Editing an antibody Fv against MK0666

The target is UPF0305 protein MK0666 from Methanopyrus kandleri.

Target sequence (residues named without a prefix): MLRRDAWRQARFVHPRSYREKILRSLFFALTARINQMRRLDPEEYPEDPIEGYDRFLEIVREYAEDPDYDSPLLLLYESLSAAYAIFLRGEPVHPPGTEFPGVGKVRRTDDCYYCPIKERREDQPGSFCTLCPAEQDPEVVS

Starting Fv (heavy chain H: and light chain L:, each numbered sequentially): VH: QITLKESGPTLVKPTQTLTLTCTVSGFLLIDYIVNWIRQPPGKALEWLGVINDDGDKYYNAAFMSRLTITKDNSKNQVVLTMNNMDPVDTATYYCARQHANKARRFLLYWGQGTLVTVSS VL: DIQMTQSPSSLSASVGDRVTITCKASQDINKKLAWYQQKPGKAPKLLIYDASRRATGVPDRFSGSGYGTDFTFTISSLQPEDIATYFCQQYLNSHVTFGQGTKLEIK

Here is the predicted structure of the unmutated complex.
Amino acid sequence: MLRRDAWRQARFVHPRSYREKILRSLFFALTARINQMRRLDPEEYPEDPIEGYDRFLEIVREYAEDPDYDSPLLLLYESLSAAYAIFLRGEPVHPPGTEFPGVGKVRRTDDCYYCPIKERREDQPGSFCTLCPAEQDPEVVS
Amino acid sequence: QITLKESGPTLVKPTQTLTLTCTVSGFLLIDYIVNWIRQPPGKALEWLGVINDDGDKYYNAAFMSRLTITKDNSKNQVVLTMNNMDPVDTATYYCARQHANKARRFLLYWGQGTLVTVSS
Amino acid sequence: DIQMTQSPSSLSASVGDRVTITCKASQDINKKLAWYQQKPGKAPKLLIYDASRRATGVPDRFSGSGYGTDFTFTISSLQPEDIATYFCQQYLNSHVTFGQGTKLEIK
Repeated sequence: MLRRDAWRQARFVHPRSYREKILRSLFFALTARINQMRRLDPEEYPEDPIEGYDRFLEIVREYAEDPDYDSPLLLLYESLSAAYAIFLRGEPVHPPGTEFPGVGKVRRTDDCYYCPIKERREDQPGSFCTLCPAEQDPEVVS
Repeated sequence: QITLKESGPTLVKPTQTLTLTCTVSGFLLIDYIVNWIRQPPGKALEWLGVINDDGDKYYNAAFMSRLTITKDNSKNQVVLTMNNMDPVDTATYYCARQHANKARRFLLYWGQGTLVTVSS
Repeated sequence: DIQMTQSPSSLSASVGDRVTITCKASQDINKKLAWYQQKPGKAPKLLIYDASRRATGVPDRFSGSGYGTDFTFTISSLQPEDIATYFCQQYLNSHVTFGQGTKLEIK
């Protein structure tokens, strides 16, 4: 259901499939975020320390220590995308419109983001949900 | 160099529609968030609304029935339209660029402002 | 709406004086408060954000503090170029609001 689980399954599937579509979507989202990061004005971010950065590094380490995980390059891209979303833009780790089959999708109303899986996932090792700006979607029972 | 500049100054009559264009330079509208704020003479600043980098819009509830904000990313323009103007709408109008983090709704770069006068 | 009550409404001080301006929010806004300087006929300029952080290029005589509902802005040693009106602004939610301002004059 989560990005990591879908990524693990997709890496072992080569034909046109639901899993391949998800992996391609994640890759394009990561690339778009990296390109936007290069255009941001670094002078808007003079502060030191960055709130939440120590917890972010702990999550990355937990993610890297998952025995089912074996792609350092994808870990790097996912971690950079999450850091960009959380610290630079104040955006959900999973973009609005991201679907979690059988559960719901990430949505935005006014200036608030809602995630269908936050309560299910925030206590799991390697989950960025505790740092994610999105709140649990109240219309989705965890 | 980051700049924002409002069109005008503008004289309008009561009931007419105001159209202000904010032209931006030094950044892309696909990356940044622009707000409209006004300041009646001798009074506090009043937030009117915002258009996000992705084009989503949010308006002050007091104005949303007569306020529209649009943008053209390729022309570097953000446009404020306000219908049914009244003499109480006389103010200096500003466009301003928000911090890139969407939770930080403070305004780093401001236009010089444009006076809008509404009178018979 | 979150109301911002600013005091005093006007203030006269001498060069070198310590100046203090306060801002009170009608509800808890955490640290989501900014301070602006506005000189006559000019747009506001951001000085302080997140209650206490100086914006880039802002002299260190300007400072801010506070959390929750009570916030303070200080000029440690007033300079002649500091003649302006100073505003607070909350940004807890999408409908940001501003204080009425404090007009600062130098004797």

Every structure and binding effect described here is a computational prediction, not a measurement.

Compare a variant carrying H:p.Tyr58Arg and H:p.His99Leu with the starting design, our first parent: which binds more tightly?

Prediction: The parent, by far. Its H:Tyr58 lies against Asp110 and hydrogen-bonds to that residue's backbone, while H:His99 does the same with Glu44 and also touches Tyr45. The variant cannot be placed reliably on the target, and this pairing alone cannot tell us which edit is responsible.

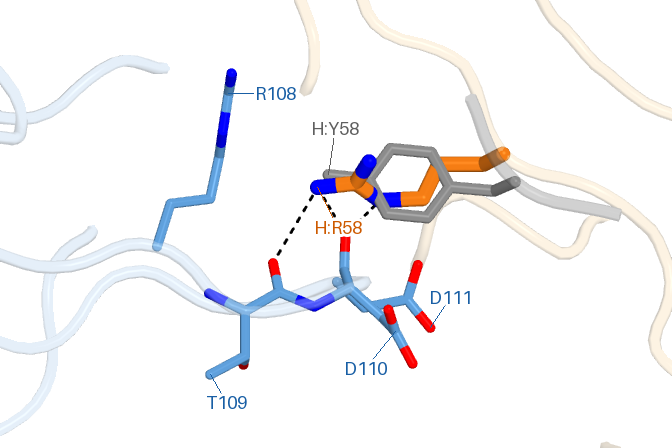
H:p.Tyr58Arg, with the old side chain gray, the new one orange, and target Arg108 to Asp111 blue. Here and below, any dashes link polar atoms that lie close in one sampled model; the text follows the consensus of the predictions, so the two can differ.

Does H:p.Tyr58Arg alone favour or disfavour binding?

Prediction: It does neither. Arginine keeps the packing on Asp110 and adds a salt bridge, perhaps offset by repulsion from nearby Arg108. This points to the loss of H:His99, alone or in combination, as the earlier problem.

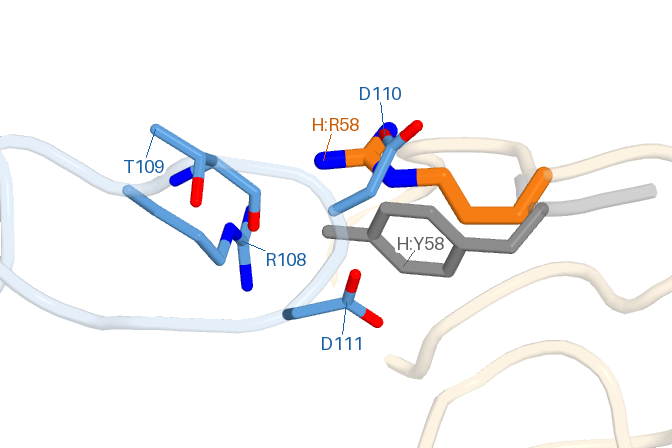
H:p.Tyr58Arg beside target Arg108, Thr109, Asp110 and Asp111.

How would binding shift if the binder took on H:p.Arg105Ala?

Prediction: It would likely weaken. This CDR-H3 arginine only grazes Asp111, and alanine makes no lasting contact. A positive charge near an acidic loop may help even without a steady salt bridge.

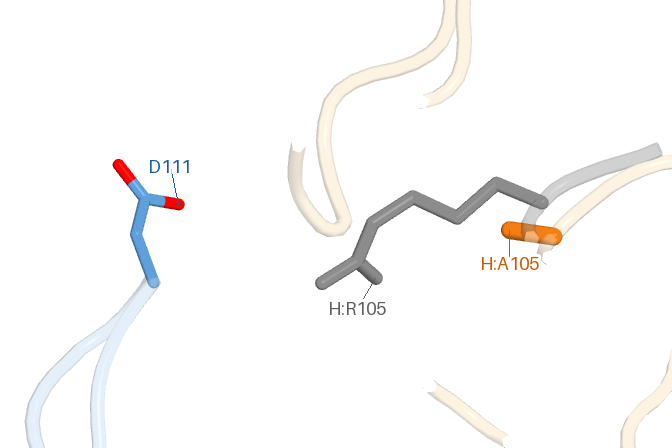
H:p.Arg105Ala beside target Asp111.

Rank H:p.Asn101Pro against the parent: which binds more strongly?

Prediction: The parent, by a wide margin. H:Asn101 hydrogen-bonds to the backbones of Phe87 and Leu88 and nestles against Leu88 and Arg89. With proline, no dependable complex emerges. Its rigid ring and missing amide hydrogen probably disrupt this close fit.

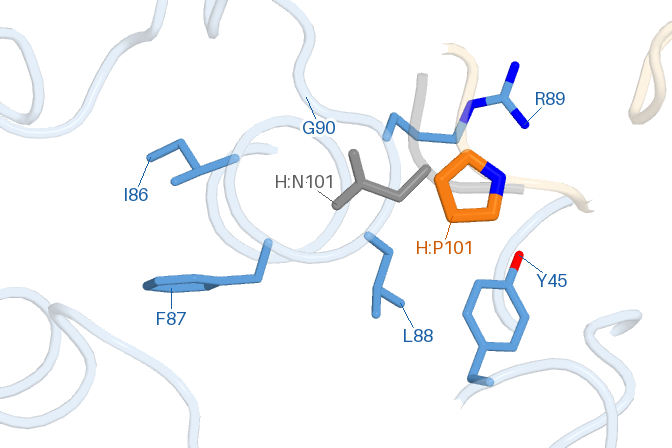
H:p.Asn101Pro with target Tyr45 and Ile86 to Gly90.

Which binds more tightly, the L:p.Asn93Tyr variant or the parent?

Prediction: Neither; they look equivalent. In CDR-L3, tyrosine rests on Asp111, which asparagine hardly reaches. Elsewhere H:Tyr32 loses Leu40 and Asp41, possibly cancelling the gain.

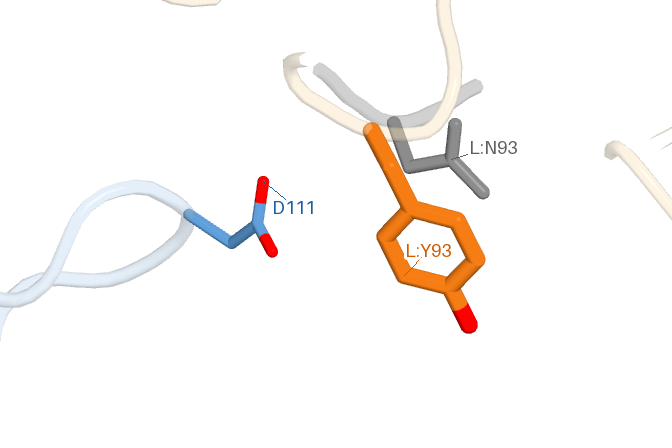
L:p.Asn93Tyr beside target Asp111.

Does H:p.Ile33Glu help or hinder binding?

Prediction: It does neither. Isoleucine has no stable partner, whereas glutamate forms a salt bridge with Arg108. But H:Asp54 loses its own bridge to that arginine, so one acid seems simply to replace another.

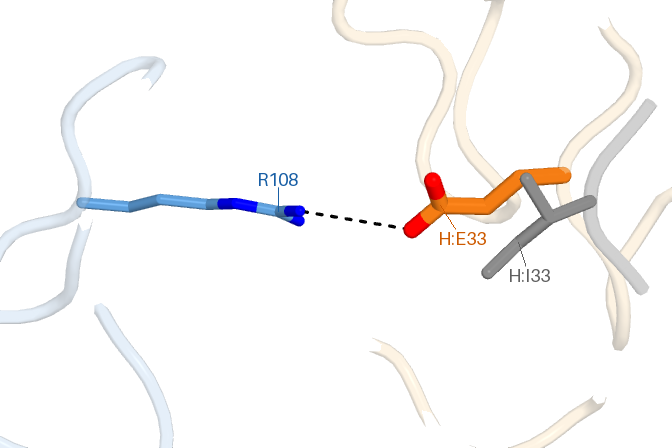
H:p.Ile33Glu beside target Arg108.

How would binding respond to L:p.Thr56His?

Prediction: It would probably not shift. This CDR-L2 position trades a hydrogen bond to the Glu43 backbone for packing against the same residue, apparently an even exchange.

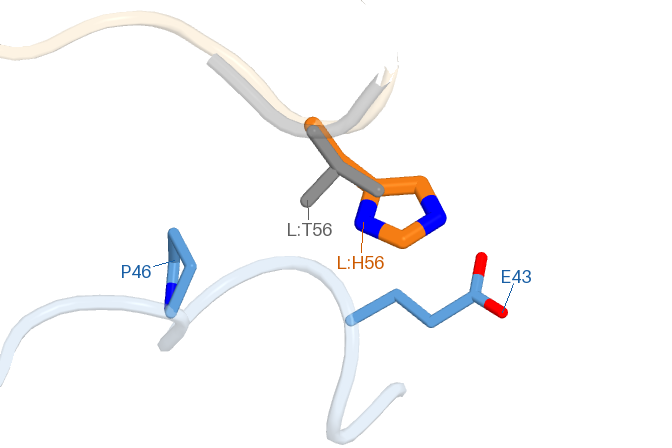
L:p.Thr56His with target Glu43 and Pro46.

Rank L:p.Ala55Phe against the parent: which is the stronger binder?

Prediction: The variant appears stronger and becomes the parent. Alanine makes no steady contact from CDR-L2, but phenylalanine reaches Glu44 and Pro46, and L:Tyr49 also settles against Pro46. Covering the nonpolar proline with aromatic rings plausibly outweighs the hydrogen bonds lost by H:Tyr32 and H:Ala100.

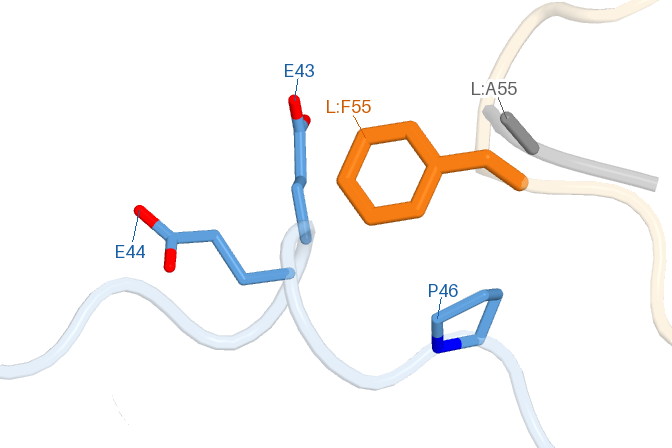
L:p.Ala55Phe with target Glu43, Glu44 and Pro46.

Compare H:p.Asp53Thr plus H:p.Asn101Asp with this parent: which binds more tightly?

Prediction: They look equivalent, so the parent stays. Threonine gives up a salt bridge to Arg89 but removes a negative charge near Glu91. Aspartate, shaped much like asparagine, keeps the contacts with Leu88, Arg89 and Gly90. Both edits may be harmless, or their effects may cancel.

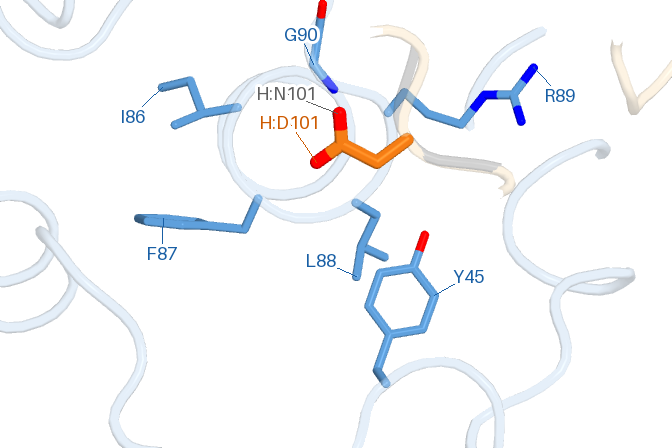
H:p.Asn101Asp with target Tyr45 and Ile86 to Gly90.

Does H:p.Ile30Thr favour or disfavour binding?

Prediction: It favours binding and is carried forward. In CDR-H1, isoleucine merely brushes Gln36 and Arg39, and threonine holds no contact. H:Asn101 regains its hydrogen bond to the Phe87 backbone, but the local contacts do not explain the improvement.

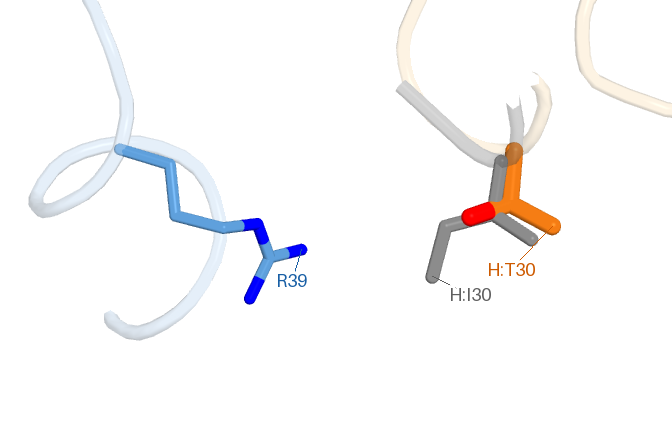
H:p.Ile30Thr beside target Arg39.

How would binding shift with L:p.Arg53Lys?

Prediction: Probably very little, and the parent stays. Arginine lies against Glu47 and hydrogen-bonds to the Pro49 backbone, while lysine only skims Glu47 and Glu51. Gains elsewhere, including a salt bridge from H:Asp56 to Arg108, may compensate.

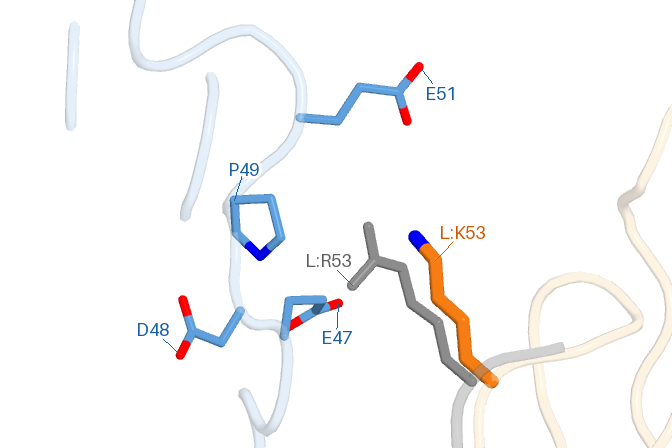
L:p.Arg53Lys with target Glu47, Asp48, Pro49 and Glu51.

Where does H:p.Tyr58Phe rank against the parent?

Prediction: About level. Either ring sits against Thr109 and Asp110, suggesting that the tyrosine hydroxyl is dispensable at this CDR-H2 position.

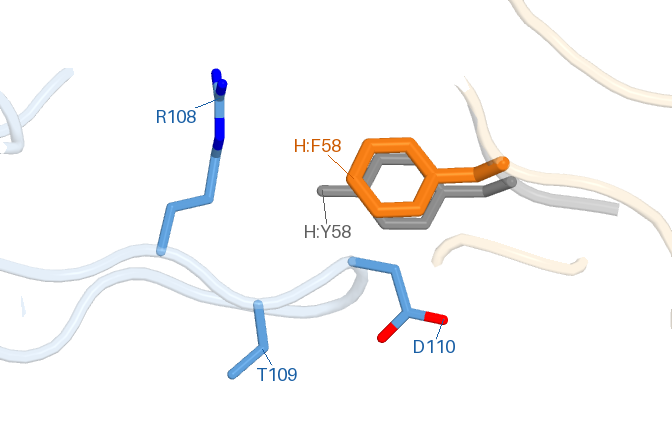
H:p.Tyr58Phe with target Arg108, Thr109 and Asp110.

Compare H:p.Gln98Arg plus L:p.Arg53Lys with the parent: which binds more tightly?

Prediction: The variant, slightly, and both edits join the parent. Where glutamine has no steady partner, H:Arg98 forms a salt bridge with Asp111, as H:Arg105 now does too. L:Lys53 exchanges the Glu47 and Pro49 contacts for a bridge to Glu51. Since the lysine alone changes little, the gain probably depends on H:Arg98, by itself or together with it.

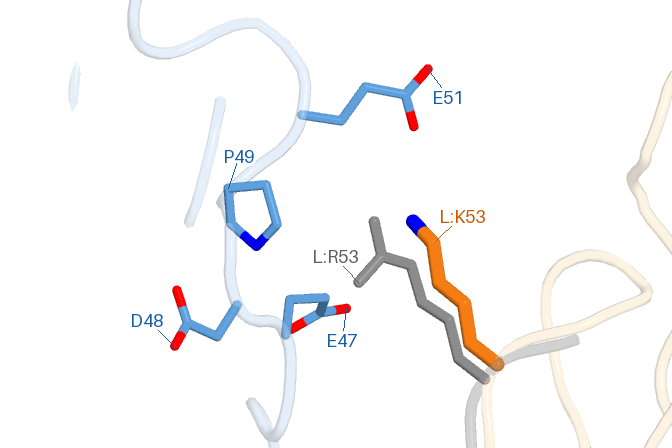
L:p.Arg53Lys near target Glu47, Asp48, Pro49 and Glu51.

Does H:p.Asp53Trp help or hinder binding?

Prediction: It hinders binding. In this parent the aspartate pairs with Arg108, whereas tryptophan scarcely meets Arg89 or Arg108, and the bridge from H:Arg98 to Asp111 disappears. Threonine is tolerated here in an earlier double variant, so bulk may matter more than lost charge.

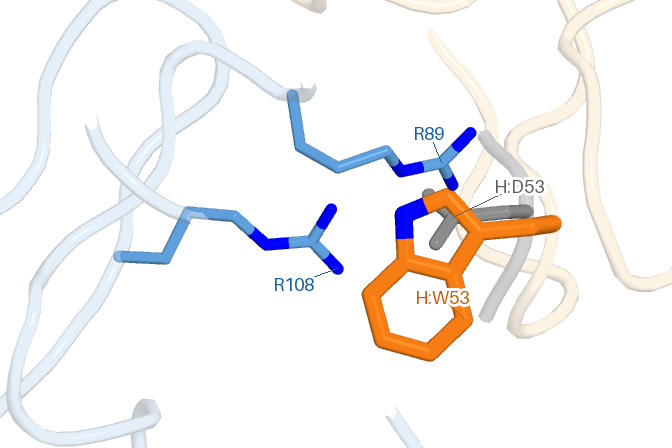
H:p.Asp53Trp with target Arg89 and Arg108.

How would binding shift if the binder took on H:p.Ala100Gln?

Prediction: It would likely weaken. Glutamine keeps alanine's backbone hydrogen bond to Arg89 and adds contacts with Leu40, Asp41, Glu44 and Tyr45. Yet H:Arg104 and L:Tyr49 both lose Glu47. Making room for the longer side chain may displace the binder, so more local contact need not mean a better fit.

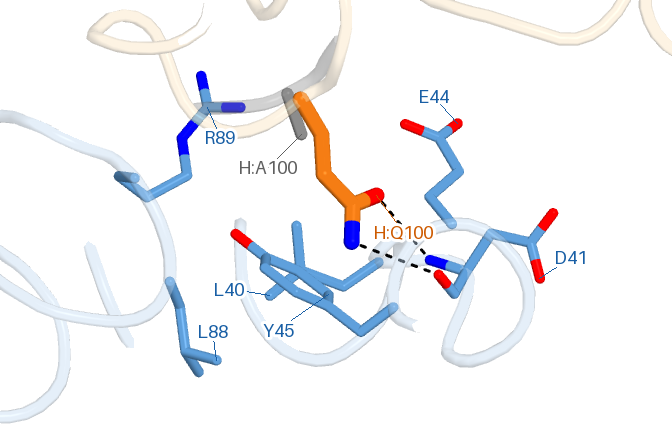
H:p.Ala100Gln with target Leu40, Asp41, Glu44, Tyr45, Leu88 and Arg89.

Rank L:p.Thr56Lys against the parent: which binds more strongly?

Prediction: The parent does. Lysine retains threonine's contacts with Glu43 and adds a salt bridge, but again H:Arg104 and L:Tyr49 let go of Glu47. The new ion pair may be too little compensation.

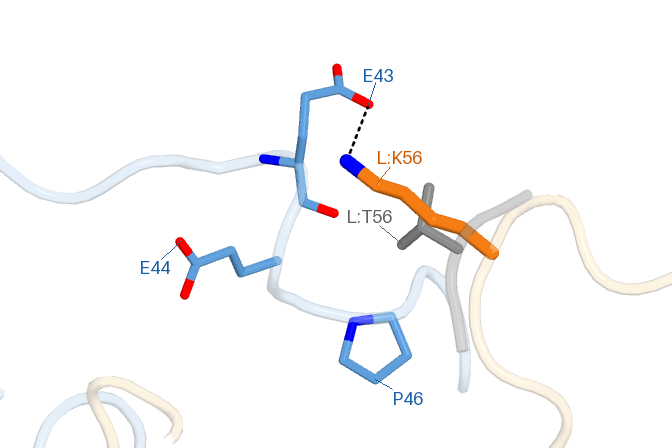
L:p.Thr56Lys with target Glu43, Glu44 and Pro46.

Which binds more tightly, the H:p.Arg104His variant or the parent?

Prediction: Neither stands out. Histidine loses arginine's salt bridge to Glu47 and finds no other partner, and L:Tyr49 also releases Glu47. New bonds from H:Asp53 to Arg89 and from H:Tyr58 to the Asp110 and Asp111 backbones may compensate. Losing Glu47 is therefore unlikely to be the whole explanation for the previous two variants.

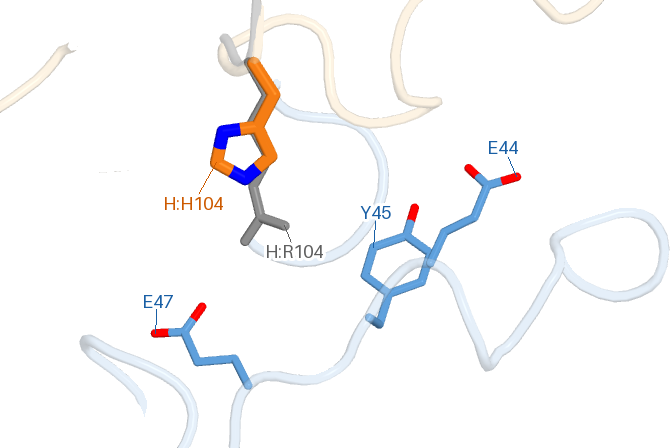
H:p.Arg104His with target Glu44, Tyr45 and Glu47.

The best design carries H:p.Ile30Thr, H:p.Gln98Arg, L:p.Arg53Lys and L:p.Ala55Phe, and is predicted to bind far better than the start.

Final sequence: VH: QITLKESGPTLVKPTQTLTLTCTVSGFLLTDYIVNWIRQPPGKALEWLGVINDDGDKYYNAAFMSRLTITKDNSKNQVVLTMNNMDPVDTATYYCARRHANKARRFLLYWGQGTLVTVSS VL: DIQMTQSPSSLSASVGDRVTITCKASQDINKKLAWYQQKPGKAPKLLIYDASKRFTGVPDRFSGSGYGTDFTFTISSLQPEDIATYFCQQYLNSHVTFGQGTKLEIK

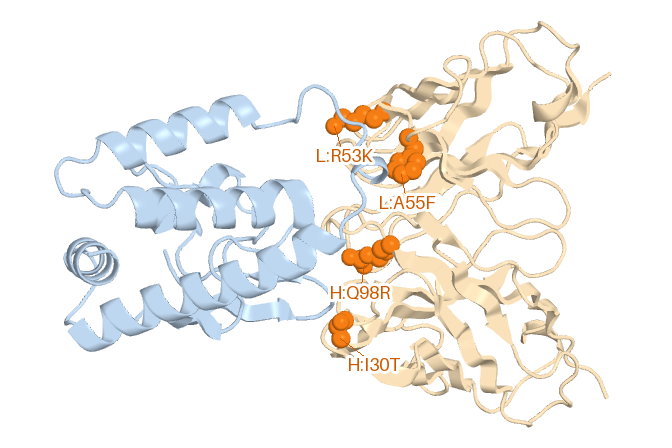
The final complex, with the target pale blue, the binder pale orange and the changed side chains as orange spheres.

What, then, does this target want? The predictions favour a CDR-H3 fitted closely to the target backbone: H:His99 against Glu44 and Tyr45, a small residue at H:100, a compact polar one at H:101 beside Leu88 and Arg89, and H:Lys102 paired with Glu91. Around that core they favour an aromatic ring at L:55 over Pro46, arginines at H:98 and H:105 facing Asp111, and small, generally acidic CDR-H2 residues near Arg108. Threonine is preferred to isoleucine at H:30, for unclear reasons.

H:58 appears to accept tyrosine, phenylalanine or arginine, and L:56 threonine or histidine. The predictions argue against proline at H:101, alanine at H:105, bulk at H:53 or H:100, lysine at L:56 and, less certainly, leucine at H:99. Any new contact has to be weighed against what the rest of the interface gives up.